# Fitting an antibody to a Thermomonosporaceae thioesterase

The starting design is an antibody Fv that sits across helices and loops near the N-terminus of a thioesterase superfamily protein from Thermomonosporaceae.

Target: MSDAPELTDETIRVAELPEEQREYVQSMFQSAQLSALLDLRLVEMSPRHALVSMPIAPQAFNSAGRLHGGAIATLIDQAAGTVAARAGDLDLATHNLVTVDMHVRYLARAKGERVYARAEIIKAGSRLITVECKVTDDEEQLVASADFAMMIIPRTDRPRANGQAPES

Starting design: VH: QVQLQETGGGLVQPGASMKLSCKASGFTITVFSLYWVRQRPGQGLEWVAWIFWFFGKSDYNDKVKGRATITRDTSSNTAYLQMSSLTSEDTAVYYCARINGKKDYWGQGTTVTVSS VL: DIVLTQTPLTLPVSPGQRATISCRASQSVTSNGKIYLQWYQQKPGQPPKLLVYWASNLASGVPARFSGSGSGTDFTLTIHPVEPEDFATYFCQQFNKLPYTFGGGTKLEIK

Computed backbone of the complex, before any changes:
């Protein structure tokens, strides 16, 4: 009896990366101060999905001591942006992603230590990428859901990463 | 089934350039880290280049830094190693590999000979 | 750079005996409790084949006569009993810190 190959398992599981690579991935993921403040962490990623976690912790709370809706929206935005950049095979030297809309439904109070946003590509067109995202807690309860649309646009505003001088 | 296949080796003159190909089957080449490793005649293995496409991170052995570049063509699921200013010390079998800590995949290698 | 020094360079053994190959790292290959040291087998004209990952775990399909051990900077690959198909060159490799380096190799030869 032979093992069937894992033909569709193209998931990077961050915990399985060598330590230097894992530290690099998380430092890049938290390069924006808001992401670092919320301690957003990439859990796994593939060509078609990203899973991002956020602690249920005071830096993310509203005045009532519960996860702020804005923190959950930030978690969703980062998960969706991460997978959308991948799905378009996007060259960030020449193109940006711009959010067109994001519709979030807040469905339940989160329980446990962390929430998890799973963003999945619905359709990746040449200029428009649509993403669905579900947020769950440690008990796998659905905390929020979202639909997300992004556009691919030419870049006009920043220096190029690979040492190329940009046009300003 | 995951496979890697290198091509593009052959005889080159000193000072010339080369472009080696690594074609992937059974997985999308840009998802995982990709390594180029070479083995000079009668010698051990030497890391040449590493790239983690997903996060835009790459690095090169000091012996090739400045004259080596990894690129890709996603439509053909192929990675490339370009090297310039070749010397006899670049004569080797070149492998591309996917190494994930539990299971790795290596191509069969392609031989580059830099004749003086 | 982390230098990996293998000993011996050549190891003559007879089939059925124990072979022990040593790999010494110039720096730690451990980060956050995980040891990033691999062992490979290479036969002439073939690419390297992974035998052991994370110092002591056998790769899929590798016979139980192979085992890896060690910690800190000192690691060993043991083959017992040596079989005729085991005569090959063996390399250790670290991927804890770039550049990812290989040991110089140990050629296991029939005595």

Binder residues carry H: or L: for the heavy or light chain, numbered sequentially along each; residues without a prefix are the target's. CDR-H1 lies against E10, I12 and P47, while CDR-H2 brings aromatic rings to I12, Y24, V25 and M45. CDR-H3 forms a salt bridge with E16, and the light chain meets the stretch from P18 to Q21. All structures and binding effects here are computed, and none has been tested experimentally.

## The edges of the site and CDR-H3

What impact does H:G26D/L:Y36V have on binding strength? Predicted binding falls sharply, and the starting design remains the running best. H:G26 had no steady contact, whereas L:Y36 rested on P18. Valine may be too short to replace that ring, but the variant has no reliable pose to confirm this.

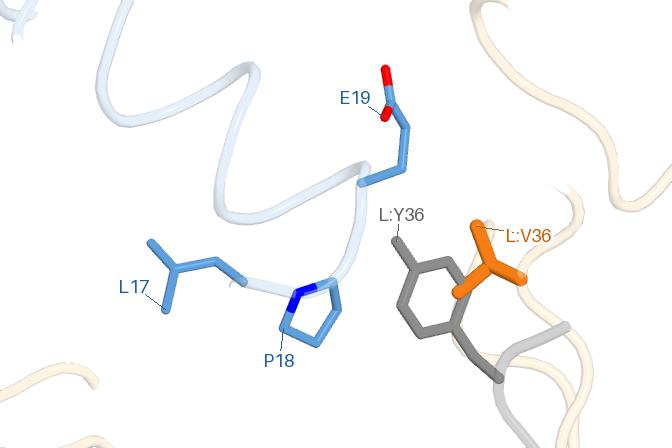
L:Y36V near L17, P18 and E19, with the old side chain gray, the new one orange and target residues blue. Throughout, dashed lines are the polar contacts of just the one model drawn; the discussion ignores those that don't recur across predictions.

If we make H:S33A/H:G101T/H:K102T, do we lose affinity? No, we are predicted to gain it, and this becomes the running best. Where glycine made no steady contact, H:T101 hydrogen-bonds to the E16 backbone and touches E16 and P18. H:T102 trades lysine's salt bridge for a hydrogen bond and close packing with E16. Compact polar side chains seem to suit this spot, though the pose also shifts and H:A33, still only grazing Q21, may contribute.

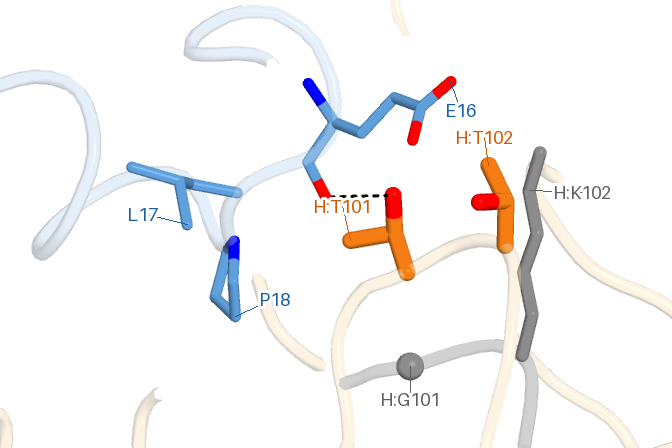
H:G101T and H:K102T beside E16, L17 and P18.

In which direction does H:V31F/L:K97R/L:L98S push binding? Nowhere much, in the model, so the running best stands. H:F31 leaves valine's partners, I12 and P47, for R86. L:S98 exchanges packing on E20 for a hydrogen bond through its own backbone, and position L:97 stays marginal. Gains and losses may cancel.

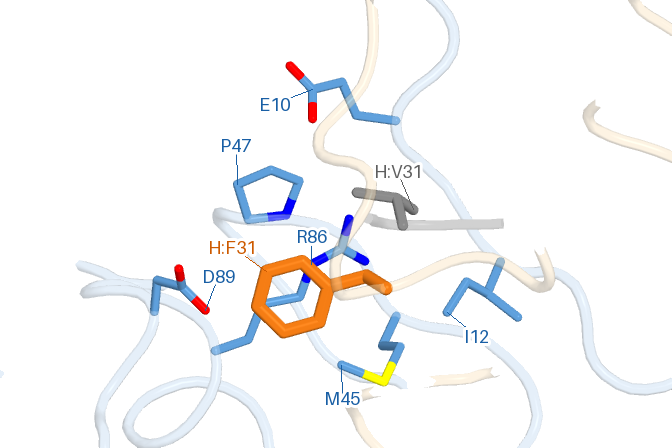
H:V31F amid E10, I12, M45, P47, R86 and D89.

How does H:G26D/H:T28I/L:L98I affect binding strength? Predicted strength decreases, and the variant is dropped. H:T28 made two hydrogen bonds to E10; isoleucine, with no hydroxyl, makes neither and leans on L7 and P47 instead. H:D26 still bonds to T8, and L:I98 adds a backbone bond to E20. Losing the E10 bonds is a plausible cost, as is adding negative charge beside an acidic loop.

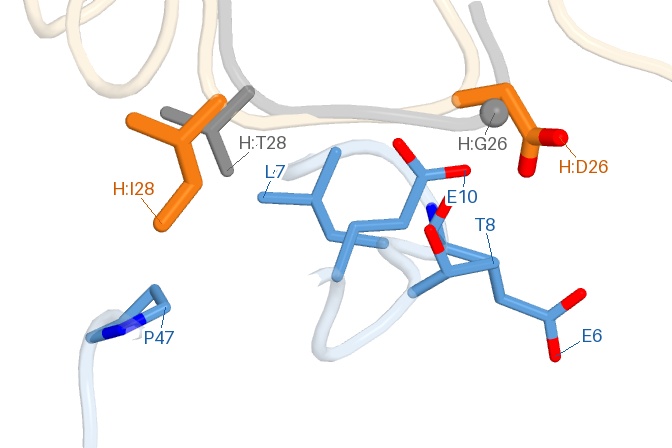
H:G26D and H:T28I with E6, L7, T8, E10 and P47.

## The heavy-chain aromatics and their neighbors

Do we lose affinity with H:V31F/H:F54Y? Yes, predicted affinity falls steeply, so neither substitution is kept. H:F54 touched I12, M45, S46 and R86, but the tyrosine retains only M45, while H:F31 again moves to R86. Two enlarged side chains may be competing for the same space.

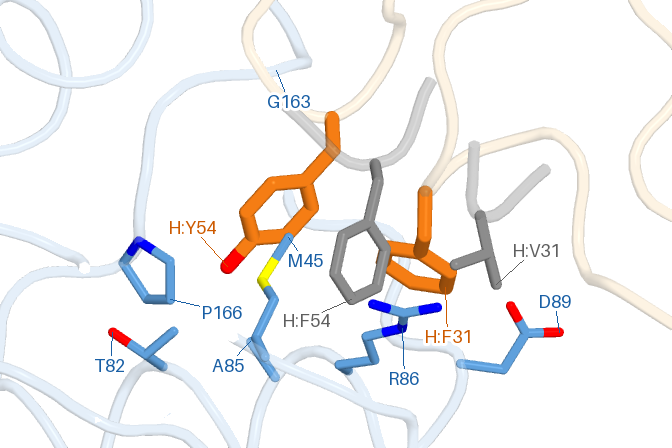
H:F54Y and H:V31F, with target residues including M45, R86 and D89.

Which way does H:G26R/H:F27W/H:N100M move binding? Far downward in the prediction, leaving the running best unchanged. H:R26 holds T8 through the backbone, and H:W27 gains a hydrogen bond and packing at E10. However, H:M100 largely loses asparagine's contact with E16, and as the pose shifts, light-chain bonds to A15 and E19 disappear. The added bulk may unsettle more than it secures.

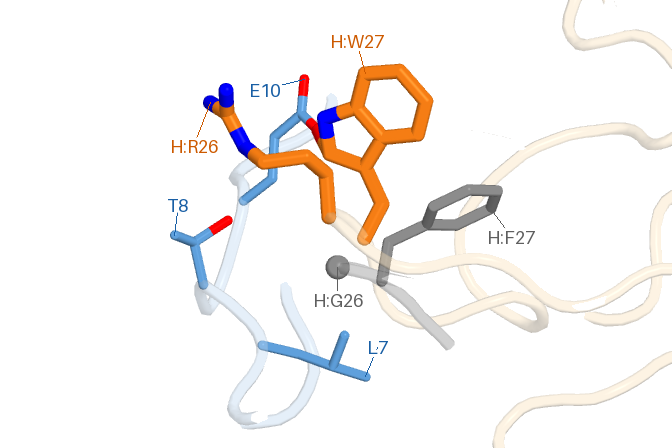
H:G26R and H:F27W beside L7, T8 and E10.

What does H:F32W/H:F55D/L:L98Y do to binding strength? Modelled strength drops greatly, and the variant is discarded. H:F55 lay against I12, V25, M28, L42 and M45, a nonpolar patch where a charge is likely unwelcome; aspartate manages only a hydrogen bond to Y24. In the shifted pose, H:W32 also loses phenylalanine's hold on E10, T11 and I12, and L:Y98 merely brushes E20 and Q21, so the blame may be shared.

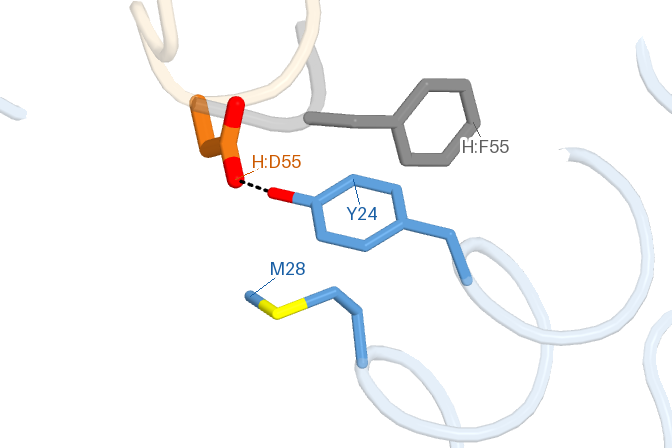
H:F55D near Y24 and M28, with the old binder laid onto the new pose.

## CDR-L3 and CDR-H2 around the target helix

If we make L:F95L/L:L98S, does affinity suffer? No, it is predicted to rise, and this variant becomes the running best. L:L95 preserves phenylalanine's packing on P18 and its backbone bond with E19. L:S98 again replaces packing on E20 with a backbone hydrogen bond, and L:N96 now reaches E19. Smaller side chains may let the loop settle closer, even though H:D59 ends up near the like-charged E20.

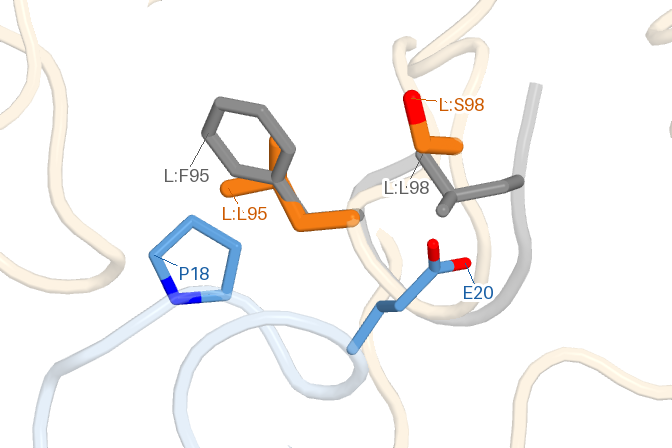
L:F95L and L:L98S next to P18 and E20.

In which direction does H:F54L/L:N32G/L:Y100V push binding? Predicted binding stays about level, as does the running best. Leucine keeps M45 and R86 but gives up I12 and S46. L:G32 loses a hydrogen bond to E19, and L:V100 loses tyrosine's contacts with P18, E20 and Q21. New bonds from L:K34 to A15 and L:S98 to E20 may compensate, but the contacts do not fully explain this tolerance.

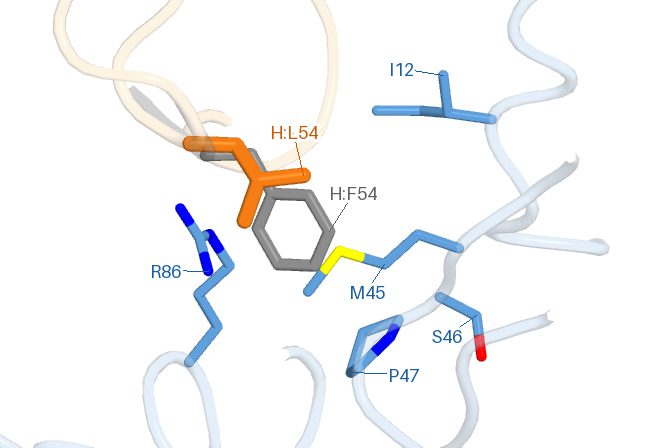
H:F54L among I12, M45, S46, P47 and R86.

What is the impact of H:W50H/H:F52N/L:Y100A? Computed binding weakens drastically, with no dependable pose, and the variant is set aside. H:W50 had covered Q21, H:F52 had covered I12, L17 and Q21, and L:Y100 had spanned P18 to Q21. Since the previous variant managed without that tyrosine, suspicion falls on the smaller, more polar heavy-chain replacements.

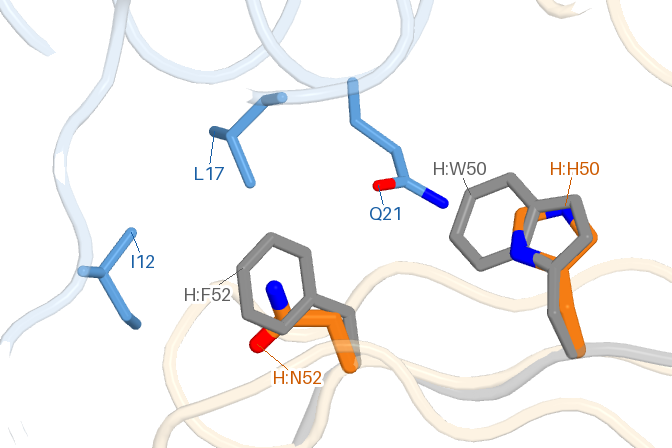
H:F52N and H:W50H near I12, L17 and Q21, with the variant laid onto the earlier design's pose.

Does H:F52W/H:F54Y cost us affinity? No, predicted affinity is roughly kept, though the running best is not displaced. Tryptophan preserves the contacts with I12, L17 and Q21 and adds V25. H:Y54 holds I12, M45 and R86 and hydrogen-bonds to the S46 backbone. Tyrosine can apparently fit here, so its earlier loss of contacts probably depended on its surroundings, including H:F31.

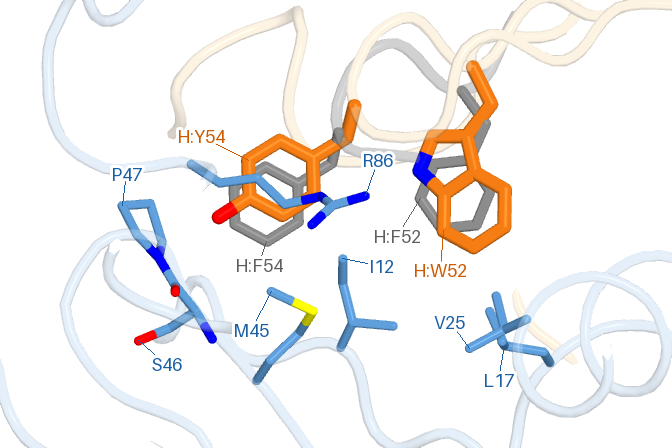
H:F54Y and H:F52W with I12, L17, V25, M45, S46, P47 and R86.

## CDR-H2 and the base of CDR-H3

Where does H:F54Y/H:K103L/L:L95N send binding? Steeply downward in the model, so nothing carries forward. H:Y54 makes the same contacts as in the preceding variant, which points toward the other two substitutions. Uncharged H:L103 cannot keep lysine's salt bridge to D9. L:N95 still touches P18 but loses the backbone bond with E19, and H:T101 loses one with E16.

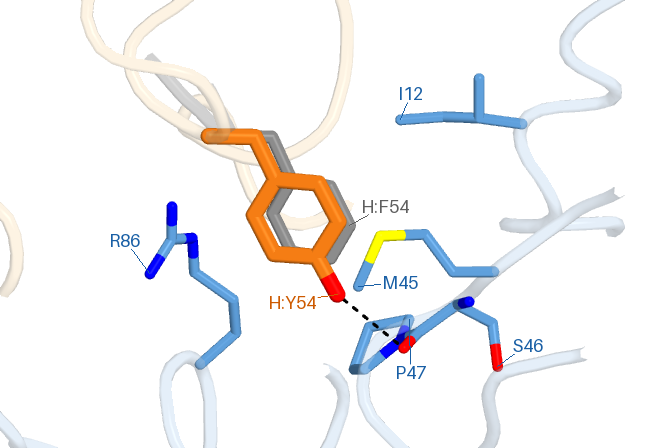
H:F54Y beside I12, M45, S46, P47 and R86.

How does binding strength respond to H:K57L/H:T101G/H:K103L? It is predicted to decrease, and the running best holds. H:L57 adds M28 to lysine's contact with Y24, but H:F55 loses M28 and R86. Glycine at H:101 gives up the hydrogen bonds to E16, and the D9 salt bridge is gone again. The extra nonpolar contact seems too little to repay these losses.

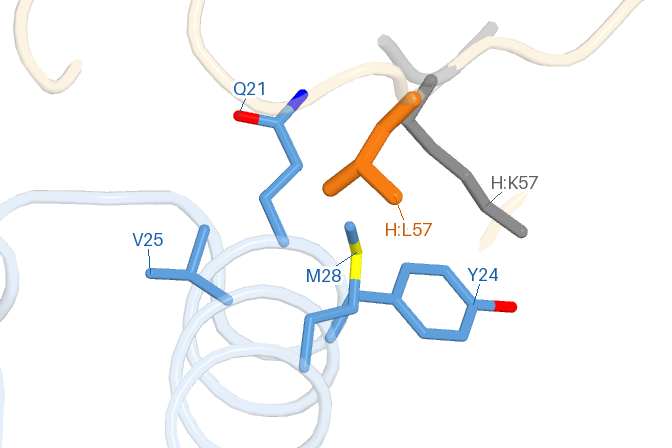
H:K57L near Q21, Y24, V25 and M28.

If we make H:Y35M/H:F54R/H:K103R, do we lose affinity? Yes, modelled affinity falls, and the variant is not kept. H:R103 preserves the D9 salt bridge, but H:M35 loses tyrosine's hydrogen bond to Q21. H:R54 abandons phenylalanine's contacts and only skims L92, perhaps because a positive charge fits poorly between nonpolar residues and R86. The pose shifts, and H:T28 lets go of E10.

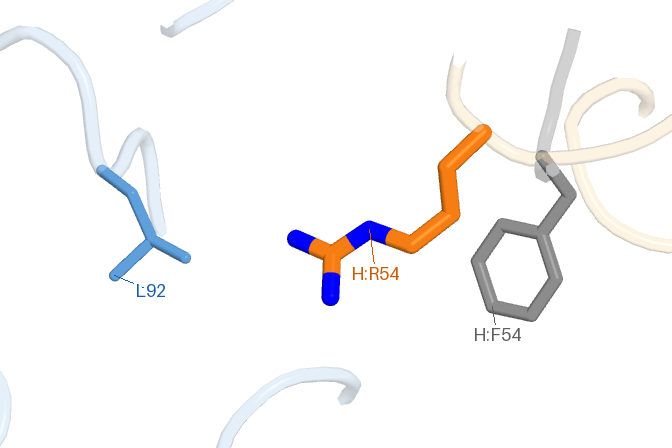
H:F54R near L92, with the old binder laid onto the new pose.

## What the target asks of a binder

The best design overall combines H:S33A/H:G101T/H:K102T with L:F95L/L:L98S. It has a confidently modelled interface and is predicted to bind far better than the starting design.

Final design: VH: QVQLQETGGGLVQPGASMKLSCKASGFTITVFALYWVRQRPGQGLEWVAWIFWFFGKSDYNDKVKGRATITRDTSSNTAYLQMSSLTSEDTAVYYCARINTTKDYWGQGTTVTVSS VL: DIVLTQTPLTLPVSPGQRATISCRASQSVTSNGKIYLQWYQQKPGQPPKLLVYWASNLASGVPARFSGSGSGTDFTLTIHPVEPEDFATYFCQQLNKSPYTFGGGTKLEIK

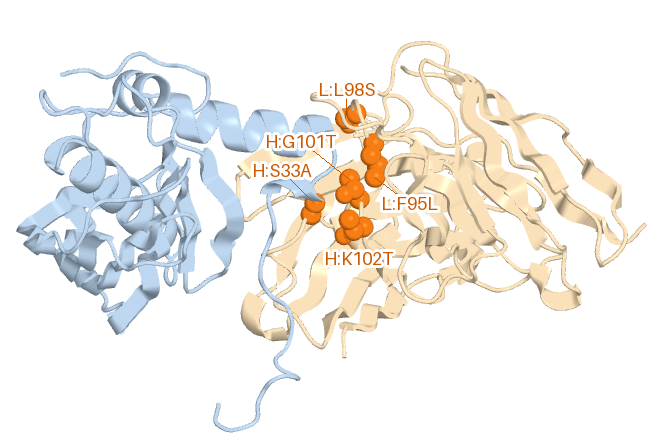
The whole final complex, with the target pale blue, the binder pale orange and side chains that differ from the start as orange spheres.

Because substitutions came in groups, the lessons for single positions are inferences. The predictions favor a hydrophobic core against I12, L17, V25, M28 and M45: phenylalanine at H:32 and H:55, an aromatic ring at H:52, and phenylalanine at H:54, where leucine or tyrosine can pass in some combinations. H:Y35 and H:W50 attend to Q21.

Around that core, they favor polar partners for the acidic residues: a positive charge at H:103 for D9, threonine at H:28 for E10, and threonines at H:101 and H:102 for E16. On the light chain, L:Y36 and L:L95 cover P18, while a small serine at L:98 accompanies backbone bonding to E20.

The predictions argue against charges at H:54 or H:55, shrinking H:50 and H:52 together, enlarging H:31 and H:54 together, and trading the polar contacts with D9, E10 or E16 for nonpolar bulk.